User: The target is a KTSC domain-containing protein from Pseudomonadota.

Target sequence: MDTAIATRPAIPLVTVESSQIAAIGHDAATNTLAVQFPSKTDRPGSVYHYANFTAADYAAFQAAESKGKHFIHQIKPFEEKYPFTRIS

Starting binder: QSFFSDSISDDILRLEIILSVAGRDAEAEEIDEVADMARDVLNDMIKKGISKEQRIEVRRMLMESMSREKHMSEEFRRKVIQLLDDFVNQ

Predicted structure:
């Protein structure tokens, strides 16, 4: 019997046109936003998961003219509403 | 009419995200890399011809943004303050 190691579910990321955010994704079953940030090096940029991020919240983020502005003004300041974890 | 060109405004936003995400979570061994990312953006602004008055406003905005980052290390905070002082004074 294989002993399973706990793993986080992967959330597929889609590249966006932004100099501040590399990619975004959403898991509607868990209400989880994934955001990947740019990297200076050859390594992939950091990935964060934000909880309590509803499908309506994600639709607003996807529709934003500037993903960076939306993140800084509508997501990042609300750490109690959207608790977050650095995944990588 | 905006005080900053669109290109400079984009750079300010890059800096805000660098400081509030990477800078907030930087471990001791990551601090120099993250500071270098911030320095590169500041240098890009200089290459674009940002004025002294605009540099002063950028420093004010980033100092205010950084003051909201409760988890940022004092070491990294001091590095960024020095970068911003150099940016204004060159």
């Amino acid at each position: 019997m294989d002993t399973a190691i706990a793993t986080r579910p992967a959330i597929p990321l889609v590249t966006v046109e932004s100099s501040q955010i590399a990619a975004i994704g959403h898991d509607a079953a868990t209400n989880t936003l994934a955001v990947q940030f740019p990297s200076k090096t050859d390594r992939p940029g950091s990935v964060y998961h934000y909880a309590n991020f509803t499908a309506a919240d994600y639709a607003a983020f996807q529709a934003a003219e500037s993903k960076g502005k939306h993140f800084i003004h509508q997501i990042k300041p609300f750490e109690e509403k959207y608790p977050f974890t650095r995944i990588s | 009419q905006s005080f900053f060109s669109d290109s400079i405004s984009d750079d300010i936003l890059r800096l805000e995200i660098i400081l509030s995400v990477a800078g907030r979570d930087a471990e001791a061994e990551e601090i120099d890399e993250v500071a270098d990312m911030a320095r590169d953006v500041l240098n890009d602004m200089i290459k674009k011809g940002i004025s002294k008055e605009q540099r002063i406003e950028v420093r004010r905005m980033l100092m205010e943004s950084m003051s909201r980052e409760k988890h940022m290390s004092e070491e990294f905070r001091r590095k960024v303050i020095q970068l911003l002082d150099d940016f204004v004074n060159q």

The structures and binding effects discussed here, however plausible, are computed rather than measured.

The first round changes the binder's V to E at position 21. What happens?

Reply: V21 rests against the target's F37, Y48 and F71. With glutamate there, predicted affinity falls, so the starting design remains the reference, the best design so far. E21 hydrogen-bonds to target S46 and keeps F37 and Y48 but loses F71. Placing a charge among aromatic rings probably costs more than the new bond returns.

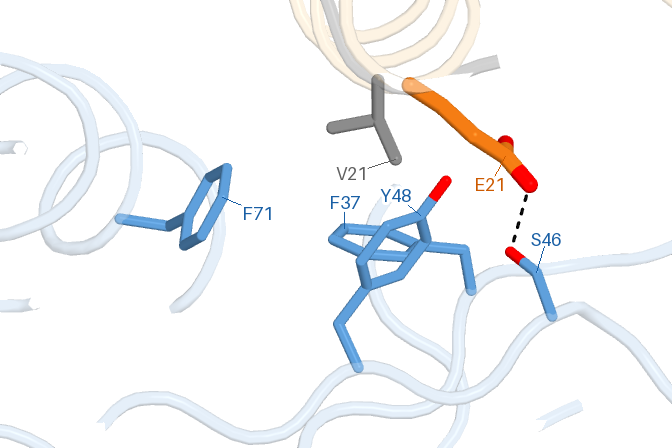
V to E at position 21, with the old side chain gray, the new one orange, and target F37, S46, Y48 and F71 blue. Dashes in these pictures mark polar contacts in a single prediction; the description keeps to bonds found in a majority of the models.

User: What about E to L at position 16 with R to D at position 24?

Reply: E16 grazes target I72, while R24 lies against target F84, near the like-charged K76. Predicted affinity is about the same, and the reference stays. L16 still only grazes I72, and D24 trades the F84 contact for a salt bridge to K76. Gains and losses may cancel.

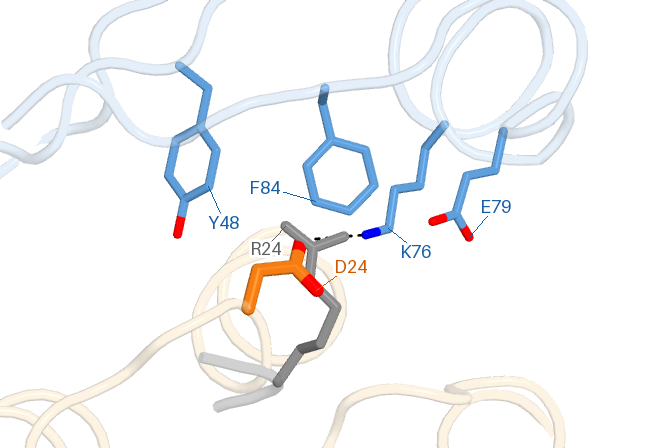
R to D at position 24, with target Y48, K76, E79 and F84.

User: And L to H at position 13?

Reply: L13 nestles among the target's Q20, G68, K69 and I72. The variant is predicted to bind far worse and is dropped. It cannot be placed reliably on the target, so its contacts are unknown. This site likely suits an aliphatic side chain better than a polar ring.

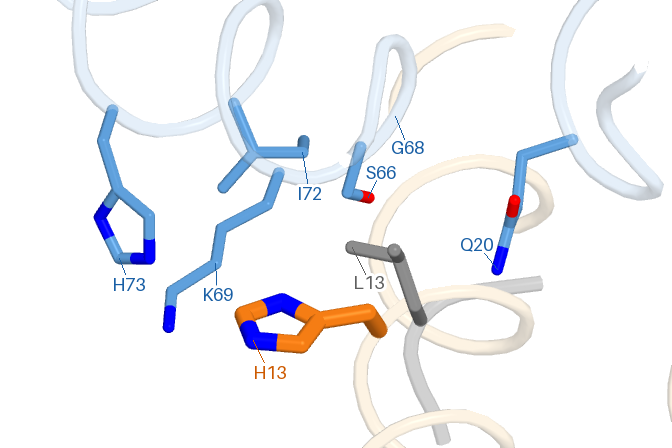
L to H at position 13, with target Q20, G68, K69 and I72.

User: What does A to D at position 22 do?

Reply: A22 has no lasting contact with the target. Predicted affinity rises sharply, and this design becomes the reference. D22 hydrogen-bonds to target S46, and binder I17 now reaches target F71, although binder R14 eases off target S19. The carboxylate plausibly adds a polar anchor beside the hydrophobic contacts.

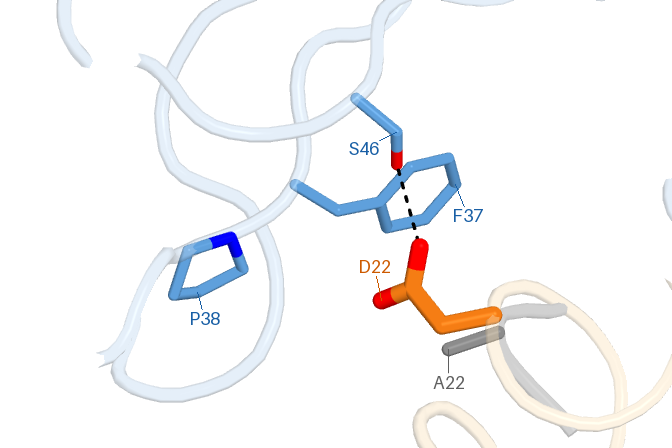
A to D at position 22, with target F37, P38 and S46.

User: How does L to H at position 13 fare on this reference?

Reply: L13 still sits among target Q20, G68, K69 and I72. Again the variant is expected to be a much weaker binder, with no dependable placement, and leucine stays. The bond from binder D22 apparently cannot make up for disturbing this site.

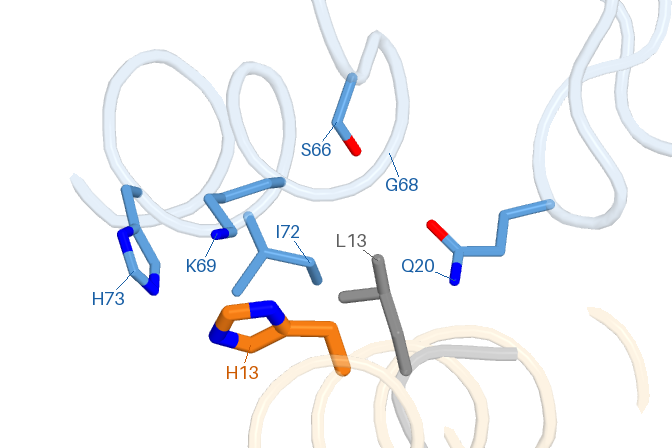
L to H at position 13, near target Q20, G68, K69 and I72.

User: What about E to K at position 30?

Reply: E30, in the binder's second helix, forms a salt bridge with target R86. Predicted affinity falls steeply, so the change is discarded. K30 finds no stable partner, binder E33 loses target T41, and binder D25 no longer lies against target Y48. The charge reversal probably turns attraction to R86 into repulsion.

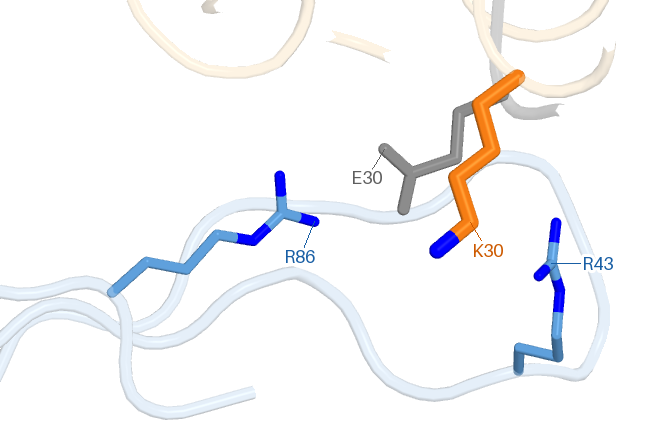
E to K at position 30, with target R43 and R86.

User: And R to Y at position 24?

Reply: R24 leans on target F84, close to the target's positive K76. This variant is predicted to bind far worse, and the reference holds. Y24 keeps F84, but binder D25 loses both its hydrogen bond and its packing with target Y48, and binder E33 loses its hydrogen bond to target T41. The rigid ring may unsettle nearby contacts.

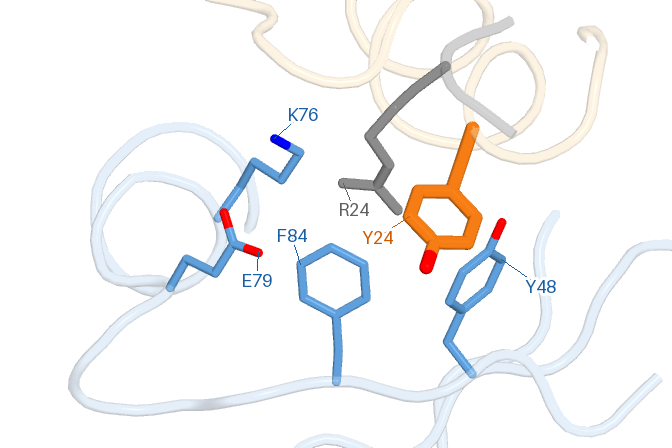
R to Y at position 24, with target Y48, K76, E79 and F84.

User: The next round combines E to A at position 16, V to L at position 21, R to K at position 24 and D to N at position 40. What follows?

Reply: On the target, E16 brushes I72, V21 meets F37, Y48 and F71, R24 meets F84, and D40 pairs with K40. The combination is expected to be a much weaker binder and is not kept. L21 misses F71 and N40 loses the salt bridge, though K24 hydrogen-bonds to the F84 backbone. Binder D22 and D25 also lose their bonds to target S46 and Y48. Leucine may fit the aromatic patch poorly, but no single change can be blamed.

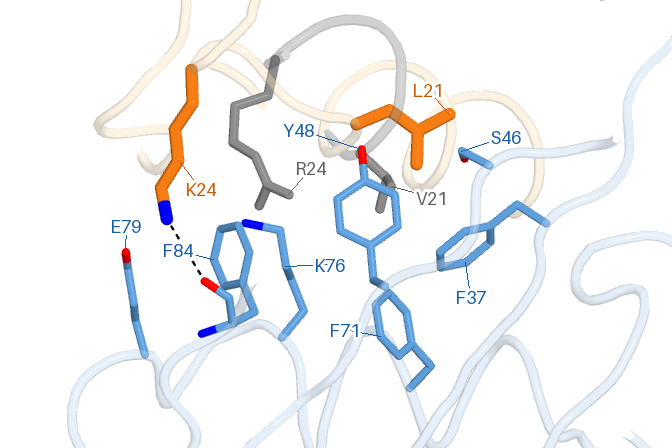
V to L at position 21 and R to K at position 24, with target F37, Y48, F71 and F84.

User: What about D to L at position 22 with R to A at position 24?

Reply: D22 hydrogen-bonds to target S46, and R24 rests on target F84. Predicted affinity falls a long way, leaving the reference in place. L22 only skims target Y48, and A24 makes no lasting contact. Leucine's side chain cannot hydrogen-bond and alanine has little reach, so both changes may contribute.

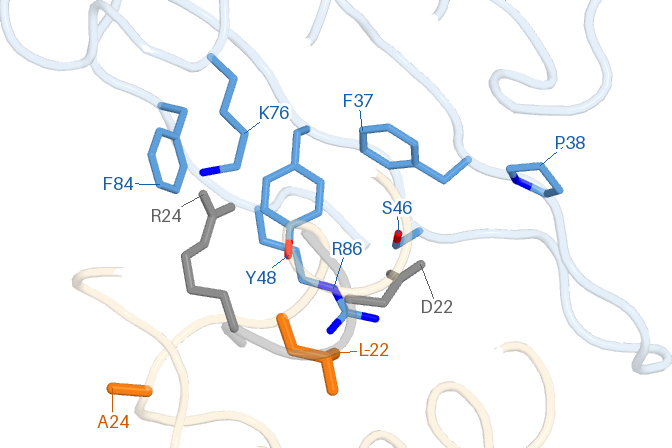
D to L at position 22 and R to A at position 24, with target S46, Y48 and F84.

User: What comes of R to T at position 14, D to N at position 25, A to P at position 28 and I to V at position 50?

Reply: R14 grazes target S19 and Q20, and D25 lies against target Y48 and hydrogen-bonds to it. Binder A28 and I50 have no stable target partners. The design is predicted to bind better, and all four changes enter the reference. T14 hydrogen-bonds to Q20, N25 keeps the Y48 contacts, and P28 and V50 stay unengaged. Binder D10 regains hydrogen bonds to S19 and Q20, and binder R24 forms a salt bridge with target E79. The short threonine may let the helix settle against the target's loop, though its share is not isolated.

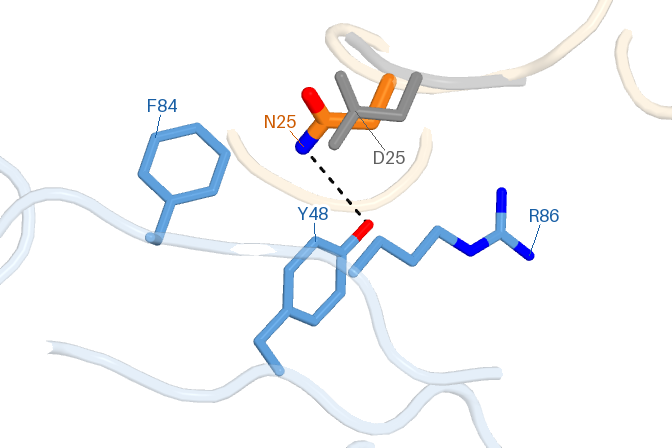
D to N at position 25, with target Y48, F84 and R86.

User: And S to G at position 9?

Reply: S9, in the binder's first helix, makes no persistent target contact. Predicted affinity is essentially unchanged, so serine stays. G9 makes none either, which probably explains the indifference.

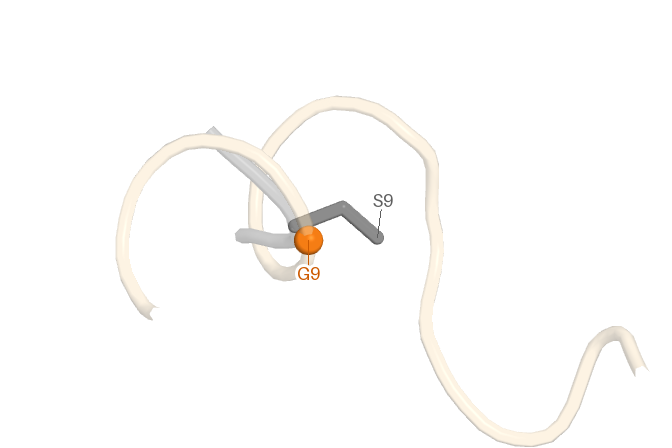
S to G at position 9, with no target residue close enough to draw.

User: How about I to M at position 17, S to T at position 20, E to L at position 30 and E to Q at position 33?

Reply: I17 contacts target Q20, F37, F71 and I72, and S20 meets target K76. E30 pairs with target R86, while E33 pairs with target R43 and hydrogen-bonds to target T41. The variant is expected to be a weaker binder and is set aside. M17 adds target I21, but T20 hardly reaches K76, L30 only grazes R43, and Q33 merely rests on T41. Losing the salt bridges likely outweighs the extra packing, although binder D22 also loses its bond to target S46.

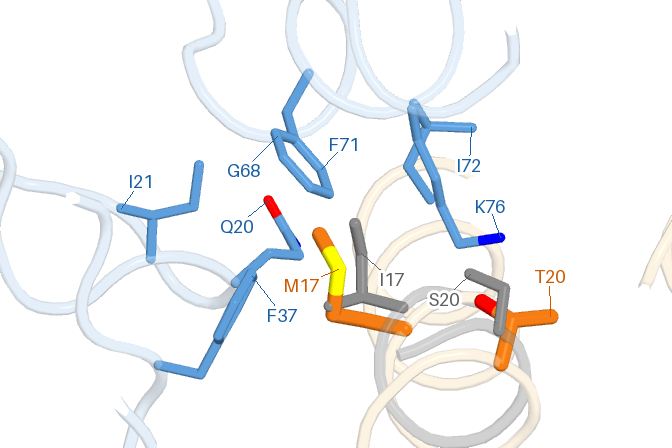
I to M at position 17 and S to T at position 20, with target Q20, I21, F37, F71, I72 and K76.

User: What happens with R to L at position 24, E to R at position 33, D to P at position 40 and E to I at position 69?

Reply: The old residues form salt bridges with the target's E79, R43, K40 and K76, respectively. Predicted affinity falls sharply, and the reference stands. L24 lies against target Y48 and F84, but the other new residues find no stable partner. The lost charge pairs are a likely cause, and proline may also distort the binder's second helix.

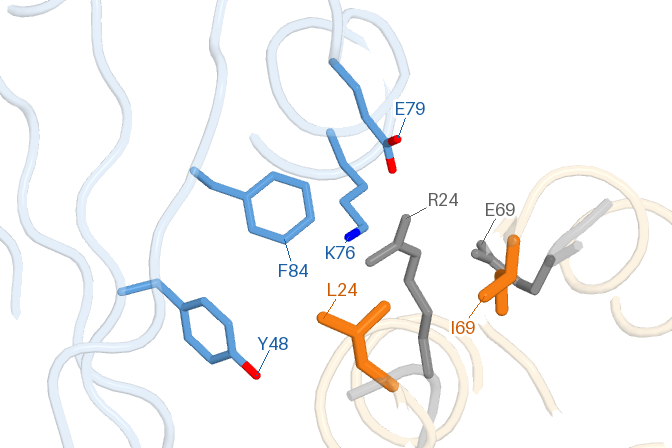
R to L at position 24 and E to I at position 69, with target Y48, K76, E79 and F84.

User: And S to P at position 2?

Reply: S2 sits in a loop at the binder's N-terminus, without lasting target contact. The variant is predicted to bind about as well and is not adopted. P2 is equally uninvolved, and a chain end probably accommodates proline easily.

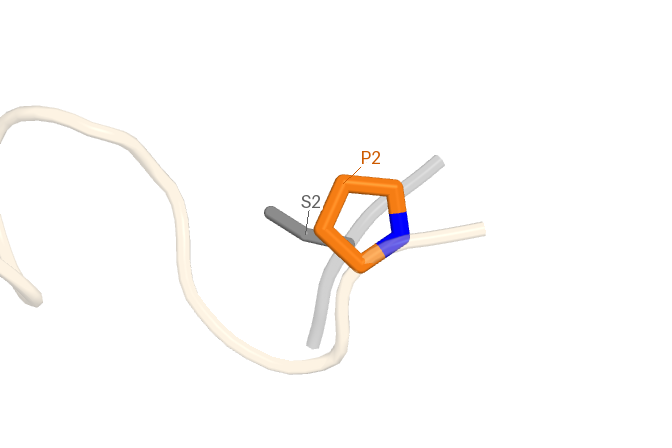
S to P at position 2, with no target residue near enough to show.

User: What about T to S at position 14, M to E at position 37, D to S at position 44 and H to P at position 71?

Reply: T14 hydrogen-bonds to target Q20 and M37 rests on target K40, while binder D44 and H71 have no regular target partners. Predicted affinity holds roughly level, so the reference is retained. S14 keeps the hydrogen bond, and E37 lies against K40 without forming a salt bridge. The replacements seem to do much the same jobs as the originals.

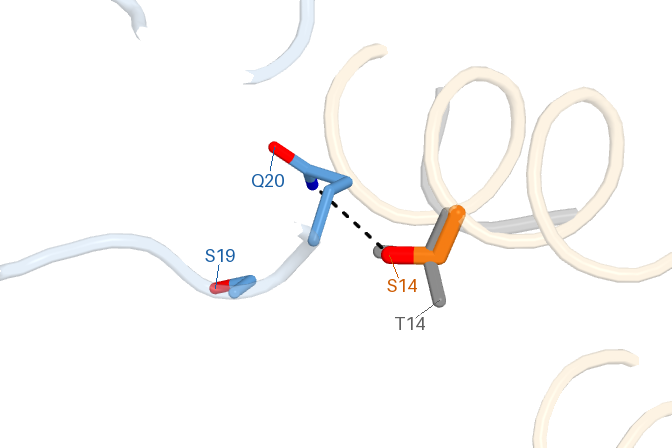
T to S at position 14, with target S19 and Q20.

User: How do E to P at position 16 and E to R at position 69 fare?

Reply: E16 brushes target I72, and E69 pairs with target K76. The variant is predicted to bind far worse and is dropped. No reliable bound arrangement emerges, so contacts cannot explain the result. Proline could kink the binder's first helix, and arginine could repel K76.

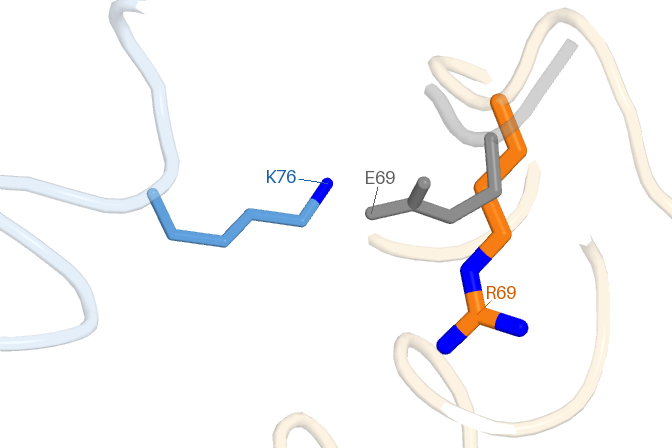
E to R at position 69, with the variant laid onto the reference's pose beside target K76.

User: And E to I at position 16 with S to A at position 67?

Reply: E16 only skims target I72, and S67, in the binder's third helix, has no stable target contact. This design is expected to be a stronger binder and becomes the reference. I16 now sits against I72, while A67 remains unengaged. The added hydrophobic contact is a plausible reason. Leucine only grazed I72 in an earlier design, so shape or context may matter, and A67 could also contribute by favoring helix formation.

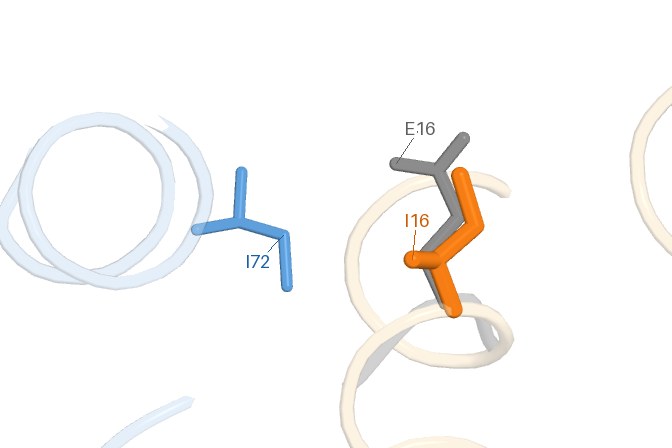
E to I at position 16, with target I72.

User: Which design is best overall, and what does this target want from a binder?

Reply: The latest reference is best and is predicted to bind far better than the start. It carries T14, I16, D22, N25, P28, V50 and A67.

Final binder: QSFFSDSISDDILTLIIILSVDGRNAEPEEIDEVADMARDVLNDMIKKGVSKEQRIEVRRMLMESMAREKHMSEEFRRKVIQLLDDFVNQ

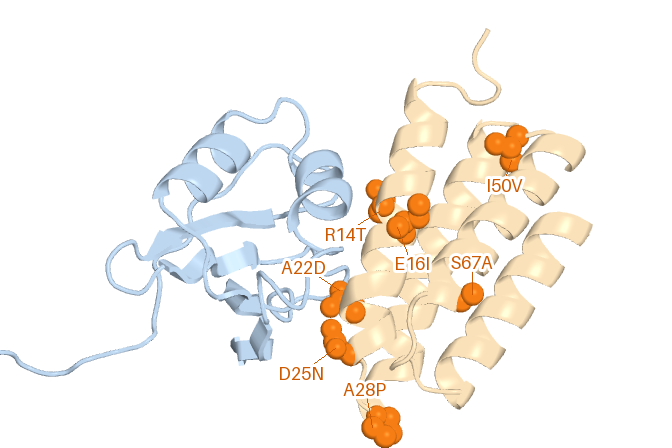
The whole final complex, with the target pale blue, the binder pale orange, and side chains that differ from the start as orange spheres.

The predictions favor a first helix with an aliphatic face. Binder L13 fits by target G68, K69 and I72, binder I16 adds to the I72 contact, and binder I17 and V21 together cover the target's aromatic F37, Y48 and F71.

Around that face, they favor short polar side chains: binder D10 for target S19 and Q20, a hydroxyl at position 14 for Q20, and aspartate or asparagine at position 25 for Y48. Aspartate at position 22, bonded to target S46, is the only gain traced to a single change.

Farther out, they favor complementary charges. The binder's acidic E30, E33, D40 and E69 meet the target's R86, R43, K40 and K76, respectively, while binder R24 pairs with target E79 and rests on target F84.

Single changes argue against histidine at binder position 13, glutamate at 21, tyrosine at 24 and lysine at 30. Combined changes suggest, less directly, avoiding the removal of salt bridges and the placement of proline at helical positions 16 and 40.